# Fitting a minibinder to an aspartyl protease

The binder covers a patch of an aspartyl protease from Oscillatoriophycideae where strands, a neighbouring helix and loops present hydrophobic side chains among polar and charged ones. The binder has 70 residues and meets this surface mainly through its first helix.

Target sequence: MIQGEFNNRGELFFEVGLISADGEIVPVMAMLDTGFTGWLAIDNQDADSLGWRNYNYTRDMQTARGEAQFNLYEGKVVIEEEEFTVEVLGGNELVNIILGVLWLRTKRLVVDFPMGVLTLG

Starting binder: SFEGETEKEREKRKLINGLNLAFARFLVALKKSEAFKEAMSGYSKEEVEEVLEILKEFFKIFIEEVKAAN

All structures and binding effects here come from computer predictions, not measurements. Each mutant is compared with its parent, the best design so far. Residues belong to the binder unless marked as the target's.

## The middle of helix 1

Q: What do Glu5Asp, in the N-terminal loop, and Leu21Lys and Lys31Tyr, in helix 1, do together?

A: They are predicted to destabilize the complex greatly, leaving no reliable pose. In the parent, Leu21 rests against target Val26, Asp46 and Leu50, Lys31 pairs with target Glu24, and Glu5 grazes target Asn8. A charge in a partly hydrophobic site and a lost salt bridge are both plausible costs, but they cannot be separated here.

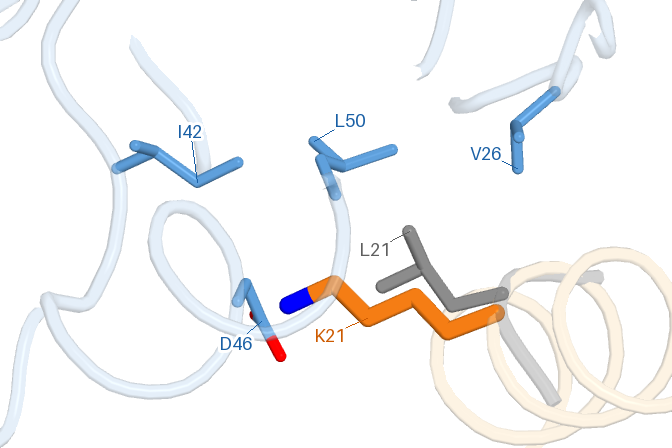
Leu21Lys laid onto the parent's pose near target Val26, Asp46 and Leu50, with the old side chain gray, the new one orange and target residues blue. The close-ups each come from a single predicted structure, whose polar contacts are dashed; only those that persist from model to model count as bonds in the text.

Q: How does Leu21Phe fare?

A: The modelled interface is essentially unchanged, and leucine stays. The ring keeps leucine's partners and also reaches target Val28, so a larger hydrophobic group seems tolerable in this parent without offering an advantage.

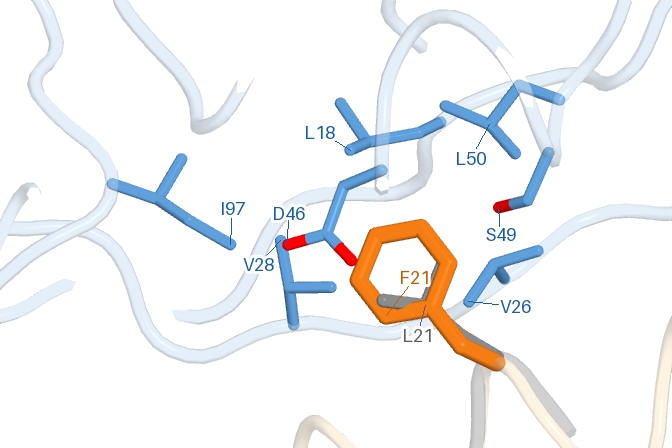
Leu21Phe among target Val26, Val28, Asp46 and Leu50.

Q: What follows from Glu9Gln, Arg10Lys and Asn17Pro, all in helix 1?

A: The modelled interface deteriorates sharply, and the binder cannot be placed with confidence. The parent's Glu9 brushes target Asn8, and Arg10 lies near target Arg9. Asn17 touches target Val28 and hydrogen-bonds to the backbone of target Met29. Proline cannot make that bond and disrupts helices, making it the likeliest, though unproven, cause.

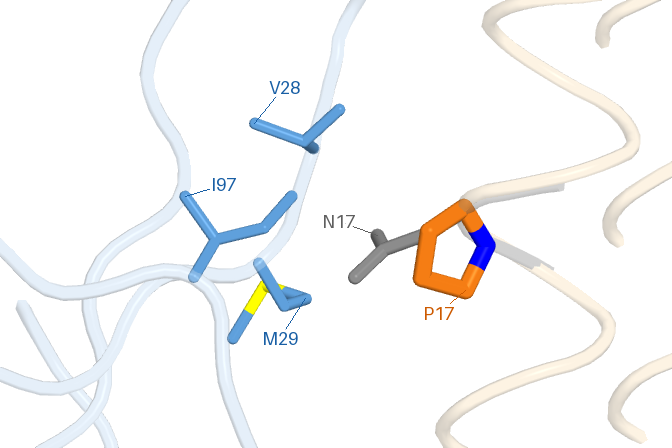
Asn17Pro laid onto the parent's pose beside target Val28, Met29 and Ile97.

Q: What does Arg13Ile do, one turn before Asn17?

A: It is predicted to stabilize the complex, and this mutant becomes the parent. Arginine lay against target Phe13 and Met29 and hydrogen-bonded to target Asn96. Isoleucine keeps only the phenylalanine contact, while Arg10 gains a salt bridge to target Glu11. A compact hydrophobic group may suit the aromatic ring better, and the new bridge may contribute.

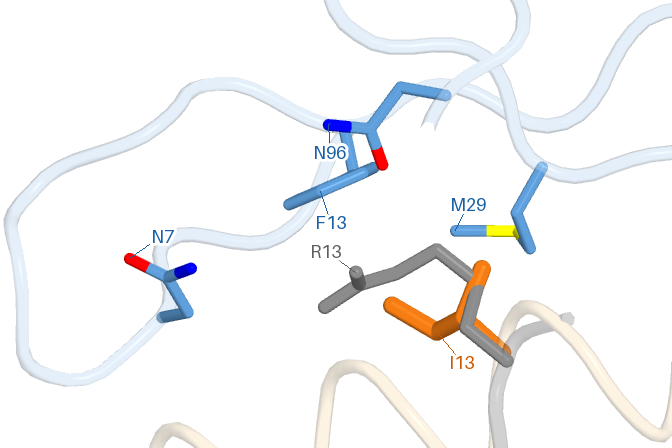
Arg13Ile near target Phe13, Met29 and Asn96.

Q: What is the effect of Leu21Asp?

A: A large destabilization is predicted, with no dependable pose. Aspartate would put a negative charge beside target Asp46 and remove the hydrophobic cover from target Val26 and Leu50, probably adding repulsion to the cost of shedding water.

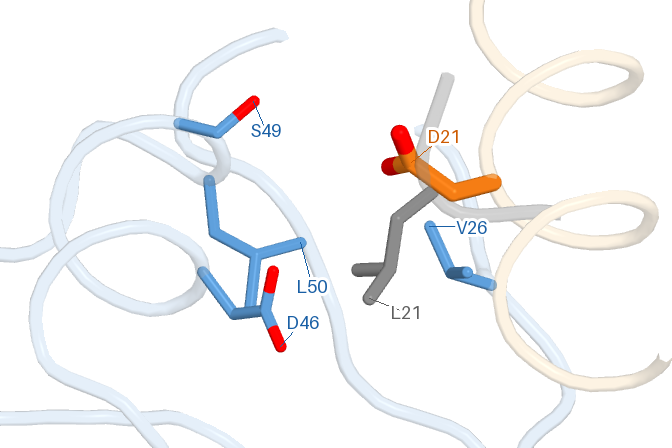
Leu21Asp beside target Val26, Asp46 and Leu50.

## Around target Ser49 and Glu24

Q: Further along helix 1, what comes of Arg25Met?

A: Predicted stability is about the same, so arginine remains. Methionine still leans on target Ser49 but loses arginine's hydrogen bond to it, while Phe2 gains contact with target Asn8. That hydrogen bond appears dispensable.

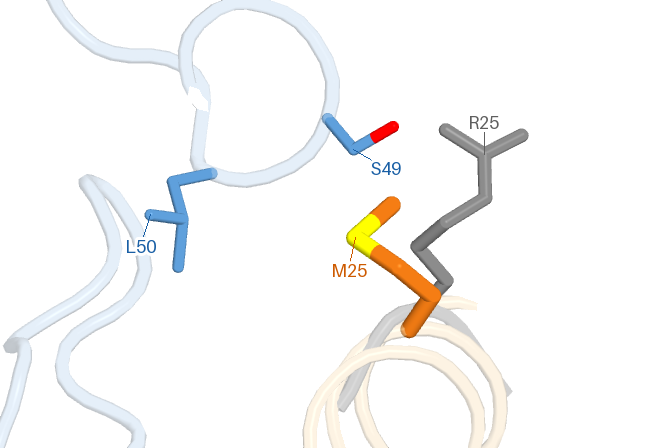
Arg25Met next to target Ser49 and Leu50.

Q: How does Leu52Lys, in helix 3, compare with the parent?

A: The modelled interface holds level, and the swap is not kept. Leucine had no consistent partner on the target. Lysine forms a salt bridge with target Glu24, but Lys31 loses its own, suggesting that one cation simply replaces another.

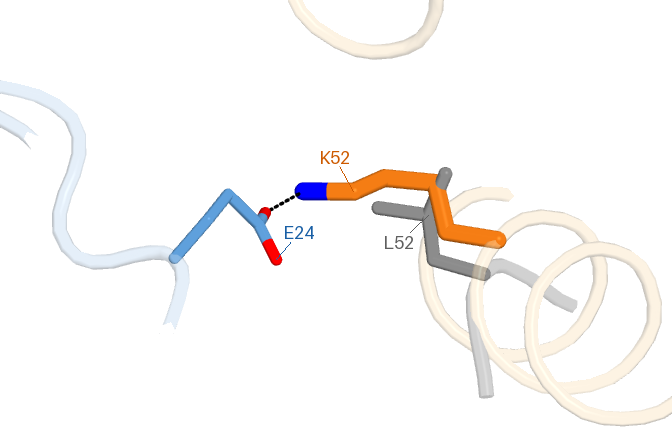
Leu52Lys with target Glu24.

Q: And Leu27Arg, in helix 1?

A: Predicted stability hardly moves, and the parent stands. In this parent, leucine only skims target Glu24. Arginine lies against it and forms a salt bridge, but the Lys31 bridge again disappears. This carboxylate seems to have little use for additional partners.

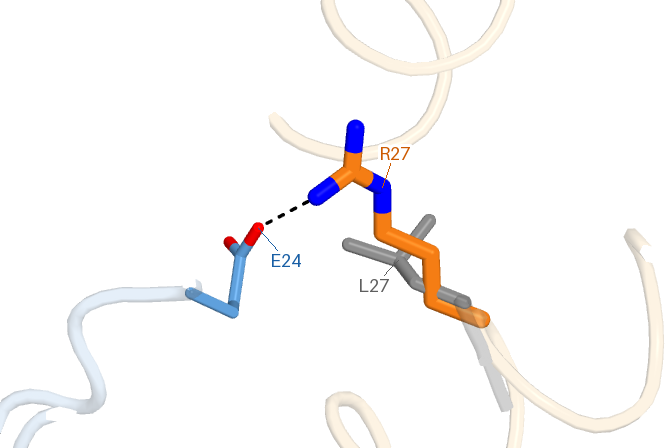
Leu27Arg with target Glu24.

## The N-terminal loop and the face of helix 1

Q: What does Phe2Leu do in the N-terminal loop?

A: It leaves the modelled interface much as it was, and phenylalanine stays. Leucine settles against target Asn8, which the ring only grazed, but that contact apparently adds little.

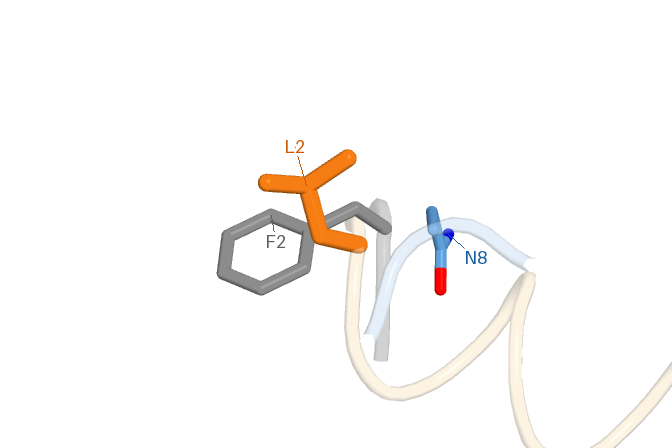
Phe2Leu beside target Asn8.

Q: What happens when helix 1 takes Asn17Ser, Arg25His and Lys31Met?

A: The modelled interface deteriorates severely, and no trustworthy pose emerges. In the parent, Asn17 touches target Val28 and Ile97 and bonds to the target Met29 backbone, Arg25 bonds to target Ser49, and Lys31 pairs with target Glu24. Serine may be too short to reach the backbone, though any of the swaps could contribute.

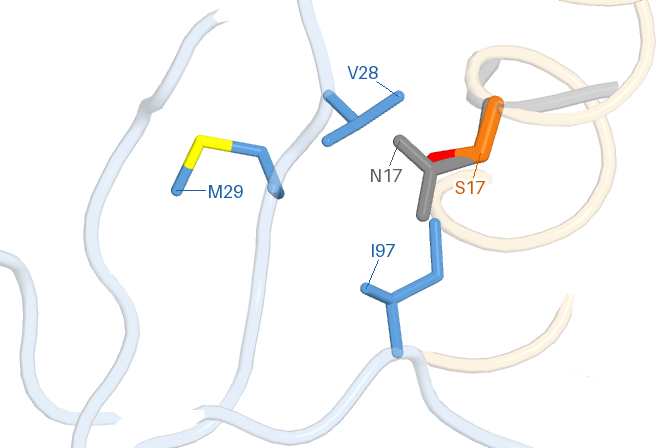
Asn17Ser laid onto the parent's pose near target Val28, Met29 and Ile97.

Q: What about Asn17Leu alone?

A: It is predicted to destabilize the complex greatly, leaving the binder's placement uncertain. Leucine is close to asparagine in size and could in principle rest on target Val28 and Ile97, but its side chain cannot hydrogen-bond to the target Met29 backbone. This single swap points to the amide as an anchor.

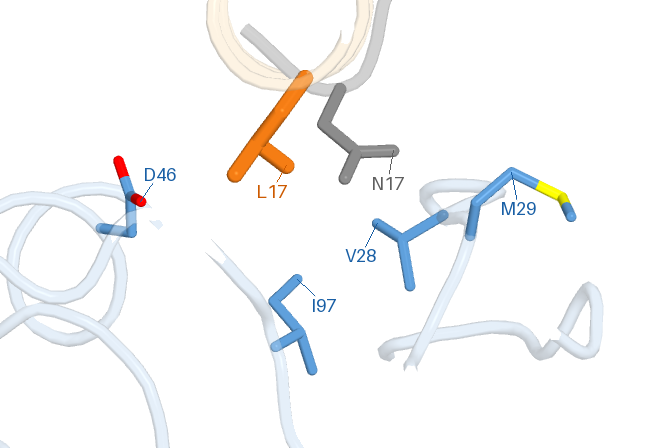
Asn17Leu near target Val28, Met29 and Ile97.

Q: How do Glu5Ile in the loop and Arg10Ser and Lys14Arg in helix 1 fare together?

A: The modelled interface improves, and all three are carried forward. The pose shifts. Where Glu5 merely brushed target Asn8, Ile5 lies against target Glu5 and Asn7 and makes a backbone-to-backbone hydrogen bond with target Phe6. Ser10 bonds to target Asn7 and removes a positive charge near target Arg9. Arg14, replacing a lysine with no steady contact, takes over the salt bridge to target Glu11 and bonds to target Asn96.

Elsewhere, Phe2 gains target Phe6, and Ile13 and Asn17 gain packing against target Met29, while Thr6 leaves target Arg9 and Val28 leaves target Asp22. Better charge placement and a docked loop may both help, but no single swap can be credited.

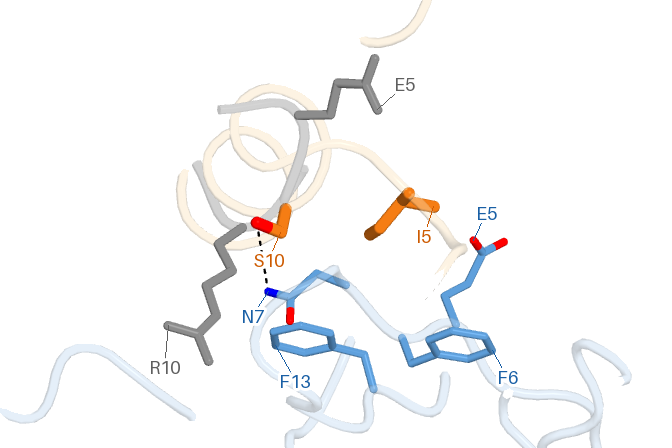
Arg10Ser and Glu5Ile near target Glu5, Phe6, Asn7 and Phe13, with the old binder laid onto the new pose.

## Facing target Val26 and the neighbouring helix

Q: What does Ala24Asn do in helix 1?

A: This swap is predicted to stabilize the complex and joins the parent. Alanine scarcely reached target Val26. Asparagine rests on it and hydrogen-bonds to the backbone of target Ser49, gains that seem to outweigh Leu21 losing contact with target Leu50.

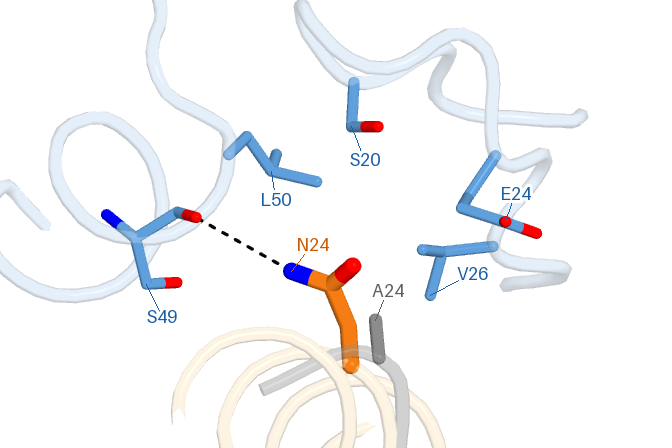
Ala24Asn among target Val26, Ser49 and Leu50.

Q: How does Leu21Phe fare in this parent?

A: The modelled interface deteriorates, so leucine stays. Leucine touches target Val26 and Asp46, and the ring adds target Leu18, Val28, Leu50 and Ile97, yet Asn17 loses its packing against target Met29. The same swap was neutral earlier, so perhaps the shifted pose or Asn24 leaves less room for bulk. More contacts need not mean a better fit.

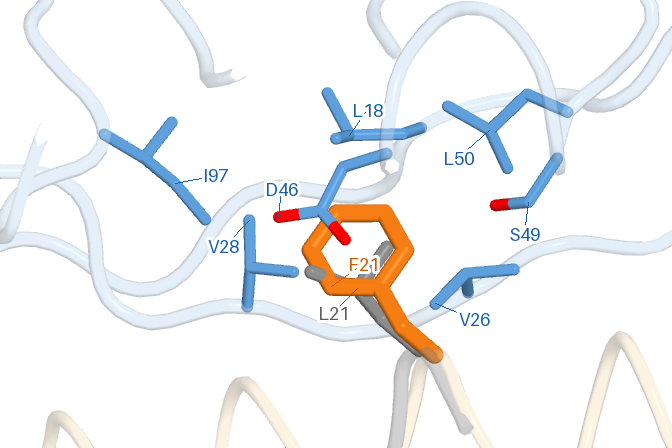
Leu21Phe among target Leu18, Val26, Val28, Asp46, Leu50 and Ile97.

## The binder's N-terminus and helices

Q: What is the result of Gly4Asn in the loop?

A: It is predicted to destabilize the complex and is dropped. Glycine only grazed target Phe6, and asparagine finds no lasting partner. Although Leu21 regains target Leu50, Phe2 loses target Phe6 and Phe113, and Ile5 loses its backbone bond. Glycine's conformational freedom may be what lets its neighbours dock.

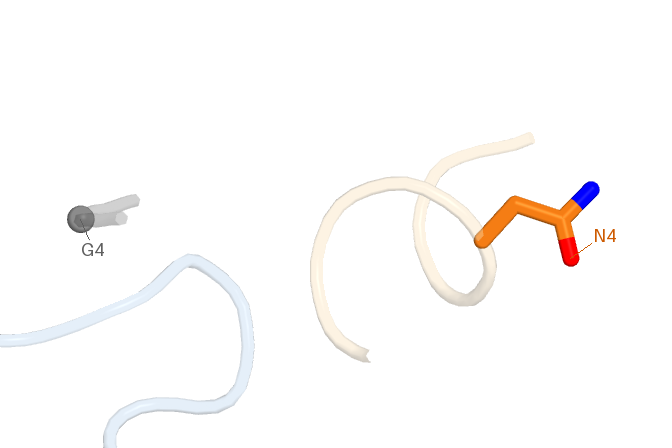
Gly4Asn, with the old binder laid onto the new pose and no target residue near enough to draw.

Q: What do Phe2Leu in the loop, Asn24Leu in helix 1 and Lys56His in helix 3 do together?

A: The modelled interface deteriorates greatly, and the parent stands. Phe2 had nestled among target Phe6, Asn8, Arg9, Gly10 and Phe113, with a backbone bond to target Asn8, whereas Leu2 holds no steady contact. Leu24 touches target Ser20, Glu24, Ser49 and Leu50 but lacks asparagine's hydrogen bond. His56 hardly reaches target Glu24, which lysine had bridged. Any of these losses could matter, since Phe2Leu was neutral only in a parent whose loop had not yet docked.

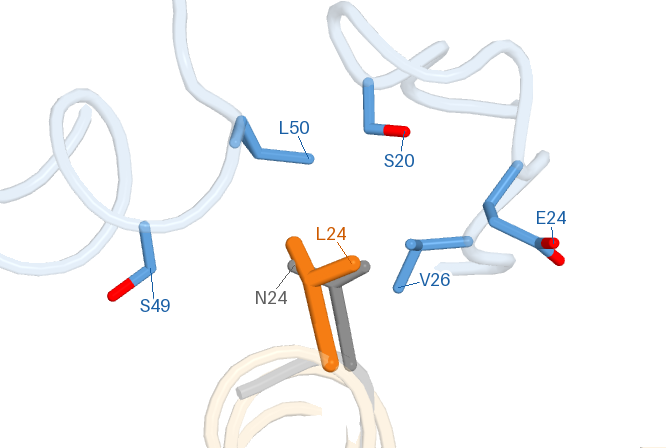
Asn24Leu near target Ser20, Glu24, Val26, Ser49 and Leu50.

Q: What does Ser10Arg do, restoring the starting residue early in helix 1?

A: A large destabilization is predicted, so serine stays. Arginine gives up the hydrogen bond to target Asn7 for a salt bridge with target Glu11, but sits near the positive charge of target Arg9. Phe2 loses target Phe6 and Phe113, and Ile5 loses its backbone bond. Arginine's bulk and charge probably conflict with the docked loop.

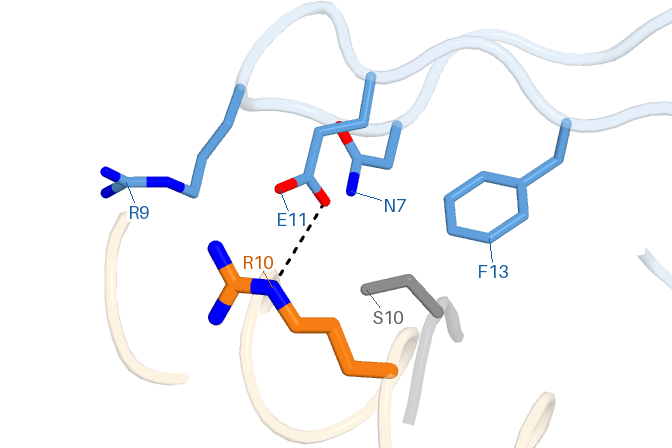
Ser10Arg near target Asn7, Arg9, Glu11 and Phe13.

## The whole interface

The best design carries Glu5Ile, Arg10Ser, Arg13Ile, Lys14Arg and Ala24Asn. Its interface is confidently modelled and predicted to be far better than the starting one.

Final binder: SFEGITEKESEKIRLINGLNLAFNRFLVALKKSEAFKEAMSGYSKEEVEEVLEILKEFFKIFIEEVKAAN

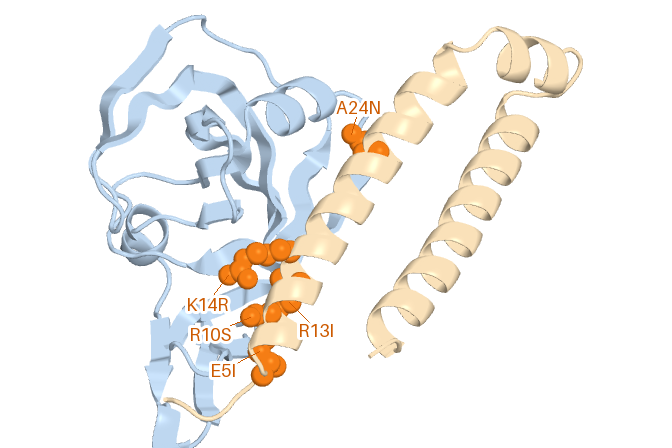
The final complex, with the target pale blue, the binder pale orange and side chains that differ from the start as orange spheres.

The predictions favor a helix that hydrogen-bonds to the target's backbone through Asn17 and Asn24, with medium-sized hydrophobic residues at 13 and 21 against target Phe13 and Val26. They also favor a docked N-terminal loop, with aromatic Phe2, flexible Gly4 and Ile5 pairing its backbone with the target's. Nearby, small polar Ser10 suits target Asn7, and Arg14 supplies the partner for target Glu11.

They disfavor removing the amide at 17, placing a charge at 21, or enlarging 4, 10 or 21 in the final pose. Extra cations around target Glu24 bring no predicted gain.